The target is a phage tail protein from Xanthomonas, and the sequence here may represent just one of its domains. The binding site is a mostly helical surface, rich in alanine and leucine, with a few charged and aromatic side chains and a short stretch of loop.

Target sequence: MYAVKGRSYRGINPGAQLLPGEVLHDTLPFDLLVPTSSERNEEIRMGIGRWIDDVARGNGYDNAVSCASYVSSGMQKNKAEALALVAWRDAVWAAAYALLAAPPVGVTTLAQVITLLPKPAAFGWVADPIELIQLPPVNPSA

The starting design, a 77-residue minibinder: QNHRSYRNFLEALETLRAVFARDPELMALLEDLKRELDEVAAEEDDEDDAAEEMARAFLAFNRKARQYFRRLERRQQ

Predicted complex (target, then binder):
């Protein structure tokens, strides 16, 4: 059984007390299994955040916040990487905001959104292979 | 060499033009960014200094775009 309030739900035992505004359901309503546009956008935003962190990890940083902490560093390599990452990351969010607010026709998935976003290489980020683009080390034309 | 960094940043700018094409305010911010990138490319001889200045120009654009989006969010609510 489920206690449902709007689009929030929790599993409950029969006879459990409901919180204010909750409605009892034997099974989850089917429309709660399909994400709303807002829920889908939030999933995409979280995925973009993971992608940014994975890019930072590609050069040995713990995450994007750790990399960004080097923007004023006296260690020139880390400073240059941090500036490139931060400029790229902020451009990604500017583009993502616009895309999610007015999605192009047929653009509904994280993968589709990422194809339309600025790439780290355009900001001078030179990194080891990133998880989403690393193919086996075989040259296809060779 | 300095021109390599400039070409890379112009590629990012073109990606953003495609994304922002329907928003005149964002497009105007991108054209201001383009002018700043052109000025750095013309004025800086040192590749590392030029790359840093171009990244900082992008950061300034990003801040202005973020402020614009916050205004839109407040209007929506």
């Amino acid at each position: 059984m489920y206690a449902v309030k709007g689009r929030s739900y929790r599993g409950i035992n029969p006879g459990a007390q409901l919180l204010p505004g909750e409605v009892l359901h034997d099974t989850l309503p089917f429309d709660l299994l399909v994400p709303t546009s807002s829920e889908r956008n939030e999933e995409i935003r979280m995925g973009i955040g993971r992608w940014i962190d994975d890019v930072a990890r590609g050069n040995g940083y713990d995450n994007a916040v750790s990399c960004a902490s080097y923007v004023s560093s006296g260690m020139q390599k880390n400073k240059a990487e941090a500036l490139a990452l931060v400029a790229w990351r902020d451009a990604v969010w500017a583009a993502a905001y616009a895309l999610l607010a007015a999605p192009p026709v047929g653009v509904t998935t994280l993968a589709q959104v990422i194809t339309l976003l600025p790439k780290p290489a355009a900001f001078g980020w030179v990194a080891d292979p990133i998880e989403l683009i690393q193919l086996p080390p075989v040259n296809p034309s060779a | 060499q300095n021109h390599r960094s400039y070409r890379n940043f112009l590629e990012a700018l073109e990606t953003l033009r495609a994304v922002f094409a329907r928003d005149p305010e964002l497009m105007a911010l991108l054209e201001d960014l383009k002018r700043e990138l052109d000025e750095v490319a013309a004025e800086e001889d040192d590749e590392d200094d030029a790359a840093e200045e171009m990244a900082r120009a992008f950061l300034a654009f990003n801040r202005k775009a973020r402020q614009y989006f916050r205004r839109l969010e407040r209007r929506q609510q």

All structures and outcomes described here are computed predictions, not laboratory measurements.

The binder meets the target with its first and third helices. The first reaches target residues Ala94, Ala95, Ala98 and Leu99, along with the region from Leu117 to Phe123. The third runs along the target from Lys79 to Tyr97, forming salt bridges with Lys79 and Asp90. Each trial makes substitutions in the binder and is compared with the parent sequence, meaning the best design so far.

In the first trial, Val19His and Phe58Asp together are predicted to weaken binding greatly. In the parent sequence, Val19 on the first helix rests against target Ala95 and Leu99, while Phe58 on the third meets target Phe123. The variant has no reliable pose, so its contacts cannot be read. Polar or charged groups probably suit these greasy patches poorly, but the two effects cannot be separated.

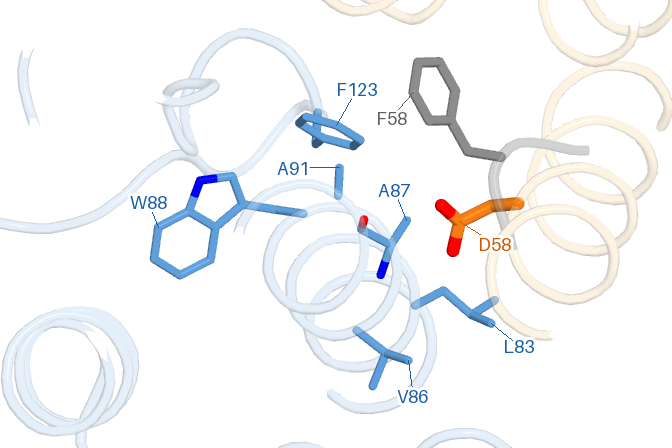
Phe58Asp, with the variant laid onto the earlier pose, shows the old side chain in gray, the new one in orange and target residues, including Ala87, Trp88 and Phe123, in blue. These views use one predicted model apiece and draw its polar contacts as dashes; a bond that most other predictions lack is treated as absent in the text.

With Ala65Val in trial 2, the modelled interaction gets weaker. Ala65, on the third helix, only grazes target Ala94, whereas valine presses against it. Binder Phe69 then trades target Ala94 for Ala98, and binder Phe20 loses target Ala95. The added bulk seems to disturb neighbours that already cover this patch.

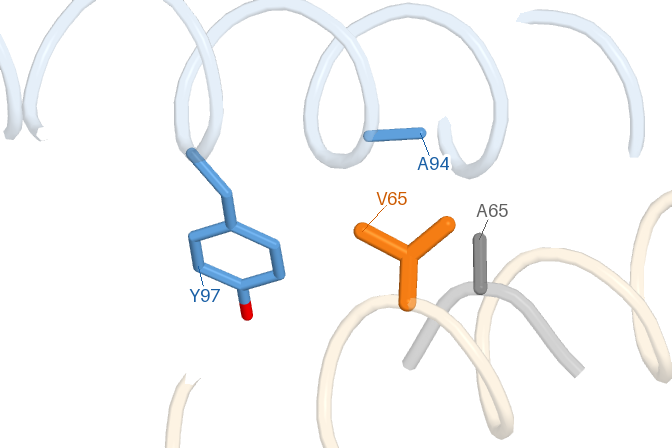
Ala65Val is shown beside target Ala94 and Tyr97.

Trial 3 tests Glu52Pro, which is predicted to bind worse. Glu52, on the third helix, forms a salt bridge with target Lys79 and leans on target Leu83, and proline keeps neither contact. Proline also lacks the backbone NH used in helical hydrogen bonds, so a distorted helix may add to the cost of losing the charge pair.

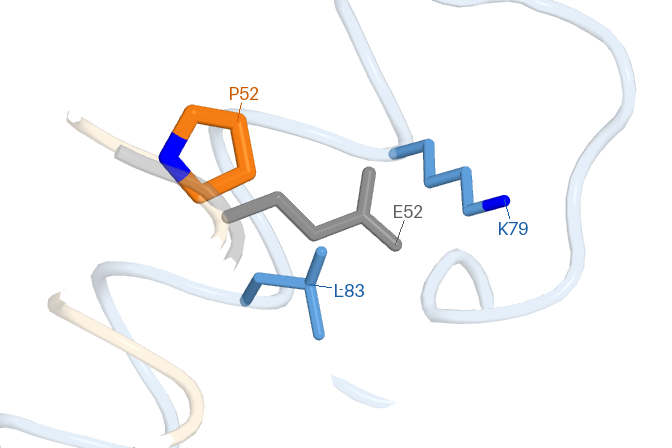
Glu52Pro is shown with target Lys79 and Leu83.

Trial 4 pairs Leu59Tyr with Phe69Met and is predicted to be severely damaging. Both positions lie on the third helix, where Leu59 covers target Val86 and Ala87, and Phe69 covers target Ala94 and Tyr97. No dependable pose emerges for the variant. Tyrosine may be too bulky at 59, or the ring may be missed at 69, and this trial cannot tell which.

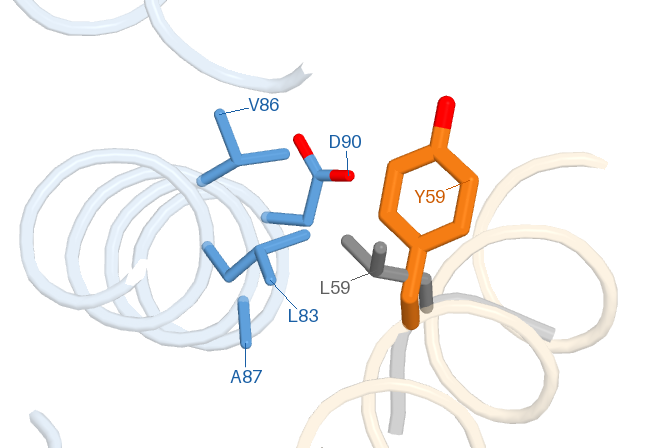
Leu59Tyr is shown near target Leu83, Val86, Ala87 and Asp90.

Leu59Ile, in trial 5, is predicted to bind more tightly. Isoleucine touches target Val86 and Ala87 just as leucine does, so the contacts alone do not explain the gain. It has the same size but branches nearer the backbone, which may fit this surface more snugly. Ile59 becomes part of the parent sequence.

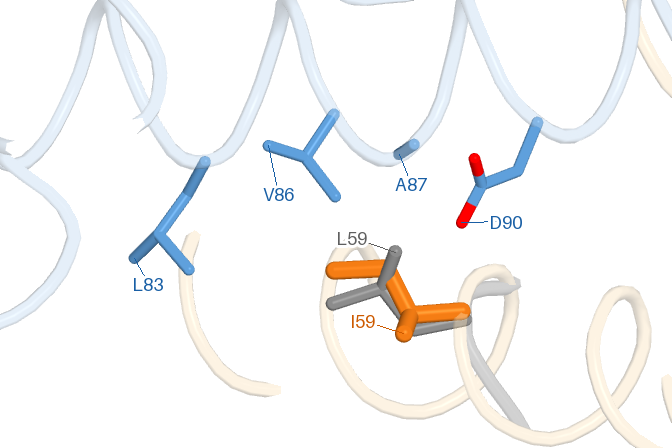
Leu59Ile is shown with target Val86 and Ala87, along with Leu83 and Asp90.

Trial 6 introduces Ala65Ile, and predicted binding weakens. Like valine, isoleucine turns a glancing touch on target Ala94 into firm contact. Binder Phe69 again shifts from target Ala94 to Ala98 and binder Phe20 leaves target Ala95, while binder Glu73 also loses target Tyr97. The repeated pattern suggests that there is little spare room here.

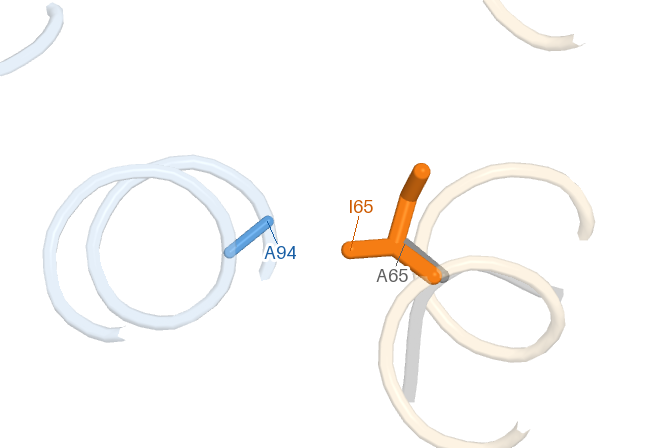
Ala65Ile is shown opposite target Ala94.

In trial 7, Phe69Tyr is predicted to bind more weakly. The ring keeps its contact with target Tyr97 but exchanges target Ala94 for Ala98. Tyrosine differs only by a hydroxyl, and accommodating that polar group may move the ring to a less favorable position.

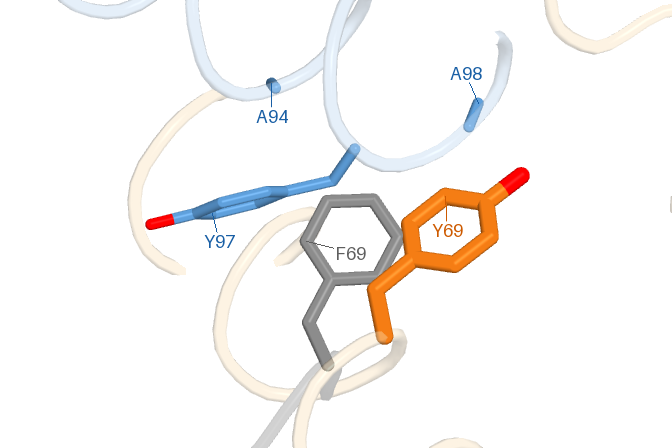
Phe69Tyr is shown among target Ala94, Tyr97 and Ala98.

The modelled interaction gets much weaker with Phe58Leu in trial 8. Phenylalanine lies against target Phe123, but the leucine variant cannot be placed on the target with confidence. Since leucine is also hydrophobic, greasiness alone appears insufficient, and the size or flat shape of the ring probably matters.

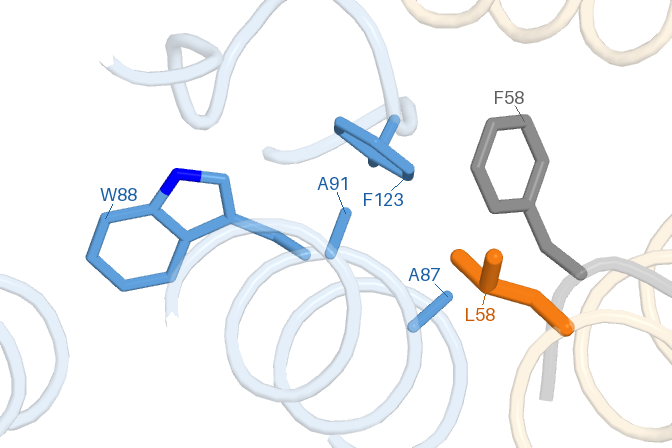
Phe58Leu is shown near target Ala87, Trp88, Ala91 and Phe123.

Trial 9 combines Ala55Leu and Arg66Met, both on the third helix, and the pair is predicted to be advantageous. Ala55 touches only target Leu83, whereas leucine also reaches target Ala84, Ala87 and Phe123. Arg66, which pairs with target Asp90 in the starting design, has no persistent contact in the current parent sequence, and methionine in its place settles against target Ala94. Elsewhere, binder Glu73 gains a hydrogen bond to target Tyr97, and binder Phe9 loses a backbone hydrogen bond with target Ala122. Wider nonpolar coverage is a plausible explanation, though neither substitution can be credited alone. Both are carried forward.

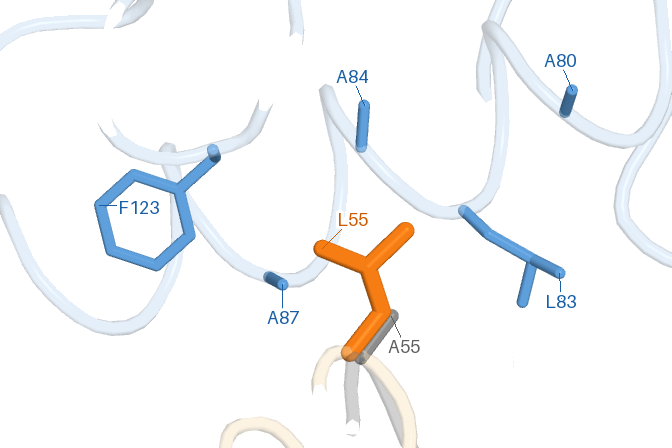
Ala55Leu is shown with target Ala80, Leu83, Ala84, Ala87 and Phe123.

Phe9Arg and Phe69His, made together in trial 10, are predicted to bind far worse. Phe9, on the first helix, normally contacts target Phe123, and Phe69 lies against target Ala94 and Tyr97. The variant yields no trustworthy pose. Each substitution puts a more polar group where a nonpolar ring was, and either or both could be responsible.

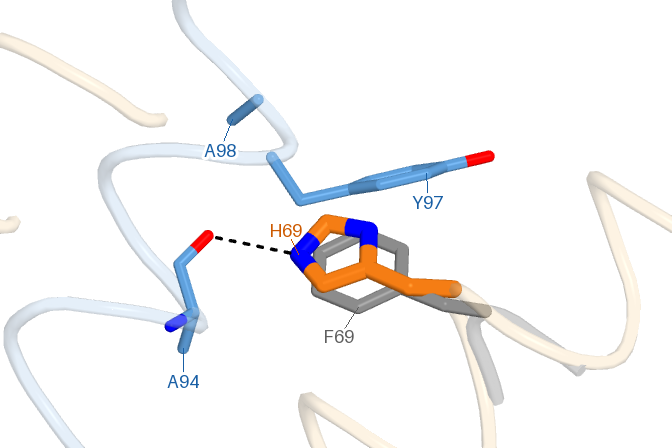
Phe69His is shown near target Ala94, Tyr97 and Ala98.

For Phe61Val, in trial 11, the modelled interaction gets stronger. Neither side chain at this third-helix position makes lasting contact with the target, so the effect is presumably indirect. Binder Leu16 gains target Ala91 and binder Asn62 gains target Ala94, while binder Phe20 loses target Ala95 and Asn62 gives up its hydrogen bond to the backbone of target Ala87. A smaller residue may let the binder's helices settle differently against the site. Val61 joins the parent sequence.

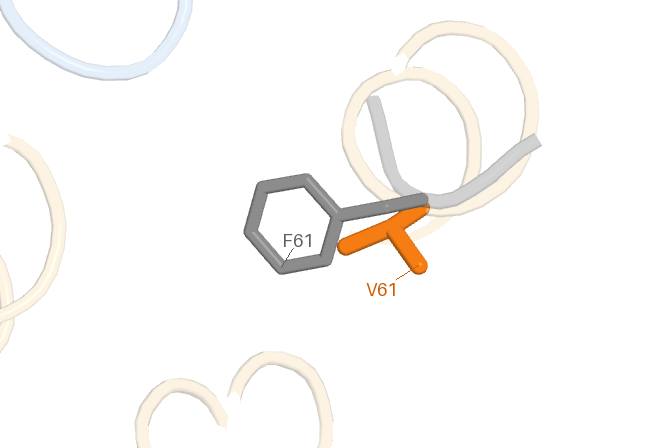
Phe61Val is shown with no target residue close enough to draw.

Trial 12, Val19Trp, is predicted to weaken binding sharply. Tryptophan keeps valine's contacts with target Ala95 and Leu99, adds target Ala98, Pro104 and Leu116, and donates a hydrogen bond to the Leu116 backbone. Binder Asn62, however, loses target Ala94. These contacts do not readily explain so large a drop, although the big ring may strain the overall fit. Touching more of the target is no guarantee of a better prediction.

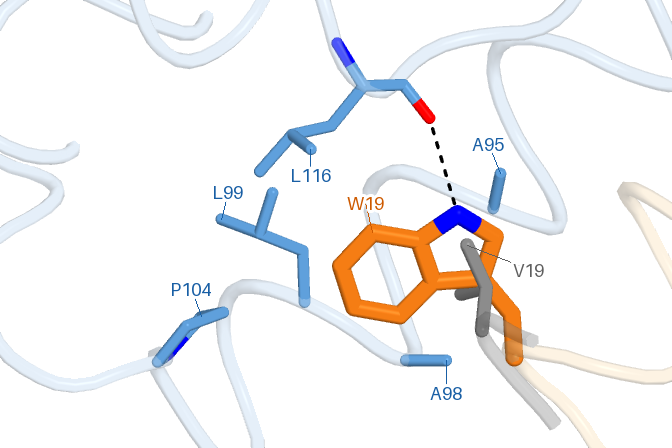
Val19Trp is shown with target Ala95, Ala98, Leu99, Pro104 and Leu116.

Trial 13 makes Phe58Ile and Phe69Leu, and the variant is predicted to bind more weakly. Ile58 still meets target Phe123, and Leu69 keeps target Ala94, Tyr97 and Ala98, all of which Phe69 now touches in the parent sequence. Binder Met66 gains target Trp93, while binder Asn62 loses target Ala94. Smaller aliphatic groups may cover the same partners less fully than rings do, but the cost cannot be assigned to one position.

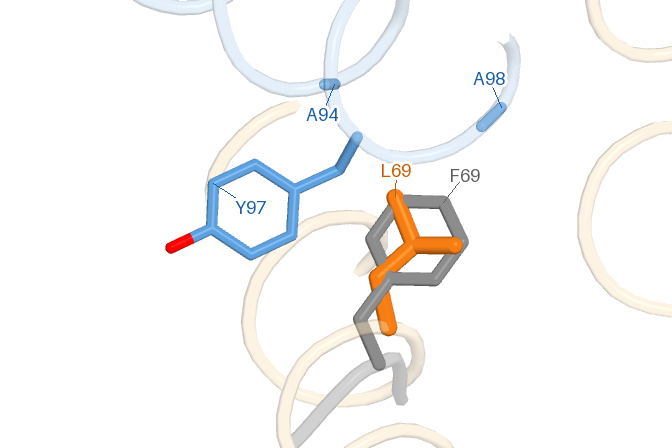
Phe69Leu is shown against target Ala94, Tyr97 and Ala98.

Leu55Ile, in trial 14, is predicted to be strongly damaging. Isoleucine retains target Leu83, Ala84 and Ala87 but no longer reaches target Phe123. Binder Asn62 also loses target Ala94, and a new hydrogen bond from binder Arg22 to the backbone of target Ala102 does not compensate. Leucine branches farther from the backbone, which probably lets it span the gap to Phe123. The same exchange is favored at position 59, so the choice between these isomers depends on the local surface.

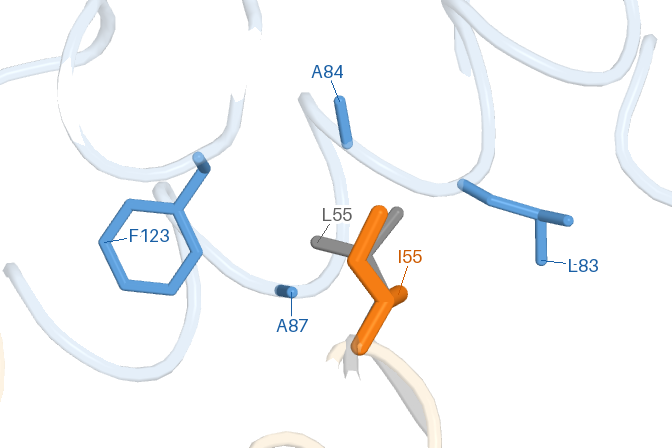
Leu55Ile is shown with target Leu83, Ala84, Ala87 and Phe123.

With Ala65Leu in trial 15, the design is predicted to bind much worse. Leucine presses on target Ala94, which alanine only brushes, and binder Phe20 regains target Ala95. Meanwhile binder Asn62 and Met66 both lose target Ala94, and binder Leu16 loses target Ala91. As with valine and isoleucine, a larger side chain here seems to gain its contact at its neighbours' expense.

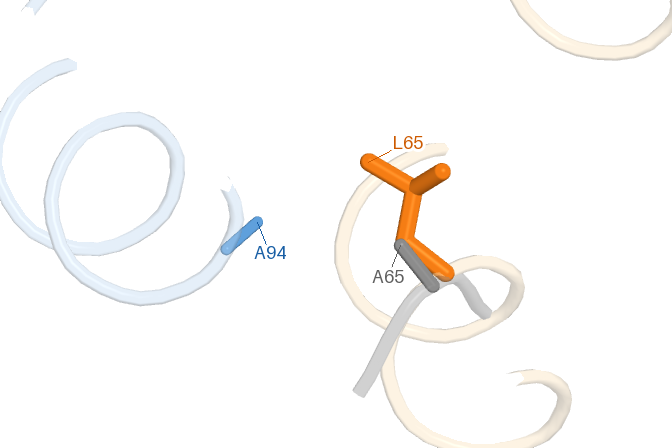
Ala65Leu is shown facing target Ala94.

In trial 16, Gln1Ser is predicted to be tolerated, with binding about the same. The position lies in the loop at the binder's N terminus, and neither residue engages the target consistently. The parent sequence keeps Gln1.

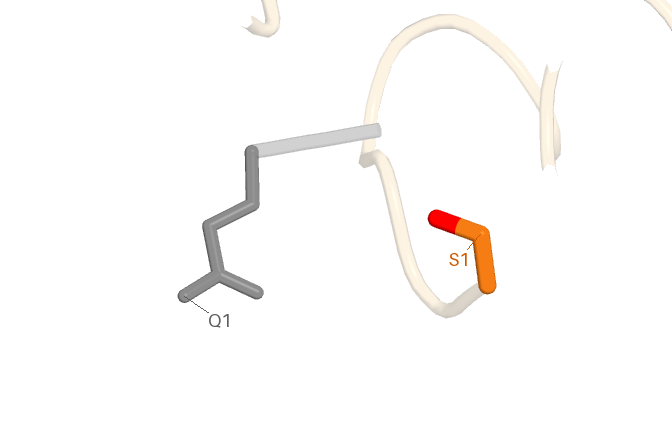
Gln1Ser is shown with the old binder laid onto the new pose and no target residue near enough to draw.

The best design overall carries Ala55Leu, Leu59Ile, Phe61Val and Arg66Met. It has a confidently modelled interface and is predicted to bind far better than the starting design.

Final sequence: QNHRSYRNFLEALETLRAVFARDPELMALLEDLKRELDEVAAEEDDEDDAAEEMLRAFIAVNRKAMQYFRRLERRQQ

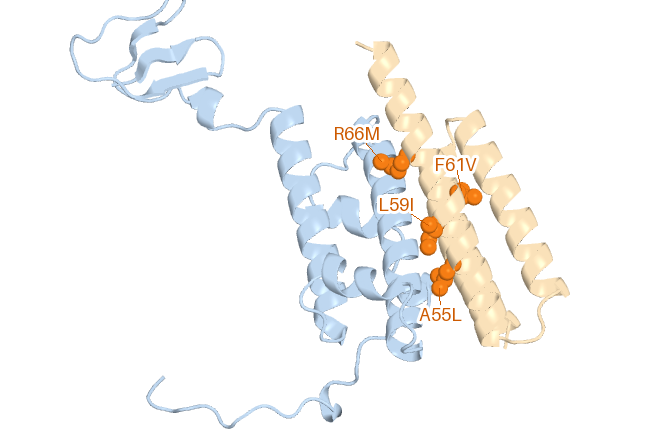
The whole final complex shows the target in pale blue, the binder in pale orange and the side chains that differ from the start as orange spheres.

For this target, the predictions favor a largely nonpolar binding face with closely matched shapes. Around target Phe123, they favor phenylalanine at binder position 58 and leucine at 55, with Phe9 and Ala12 contributing from the first helix. Along the target's helix, they favor Glu52 opposite Lys79, isoleucine at 59 over Val86 and Ala87, and phenylalanine at 69 against Ala94, Tyr97 and Ala98. Binder Asn62 and Met66 also cover target Ala94, although methionine's benefit is seen only together with Leu55. Small side chains are preferred elsewhere in the binder: alanine at 65, valine over tryptophan at 19, and valine over phenylalanine at 61, away from direct contact.

The predictions disfavor extra bulk at binder positions 19 and 65, proline at 52, isoleucine at 55, leucine at 58 and tyrosine at 69. They also argue against polar or charged replacements for the nonpolar residues at 9, 19, 58 and 69, though that evidence comes mostly from paired substitutions.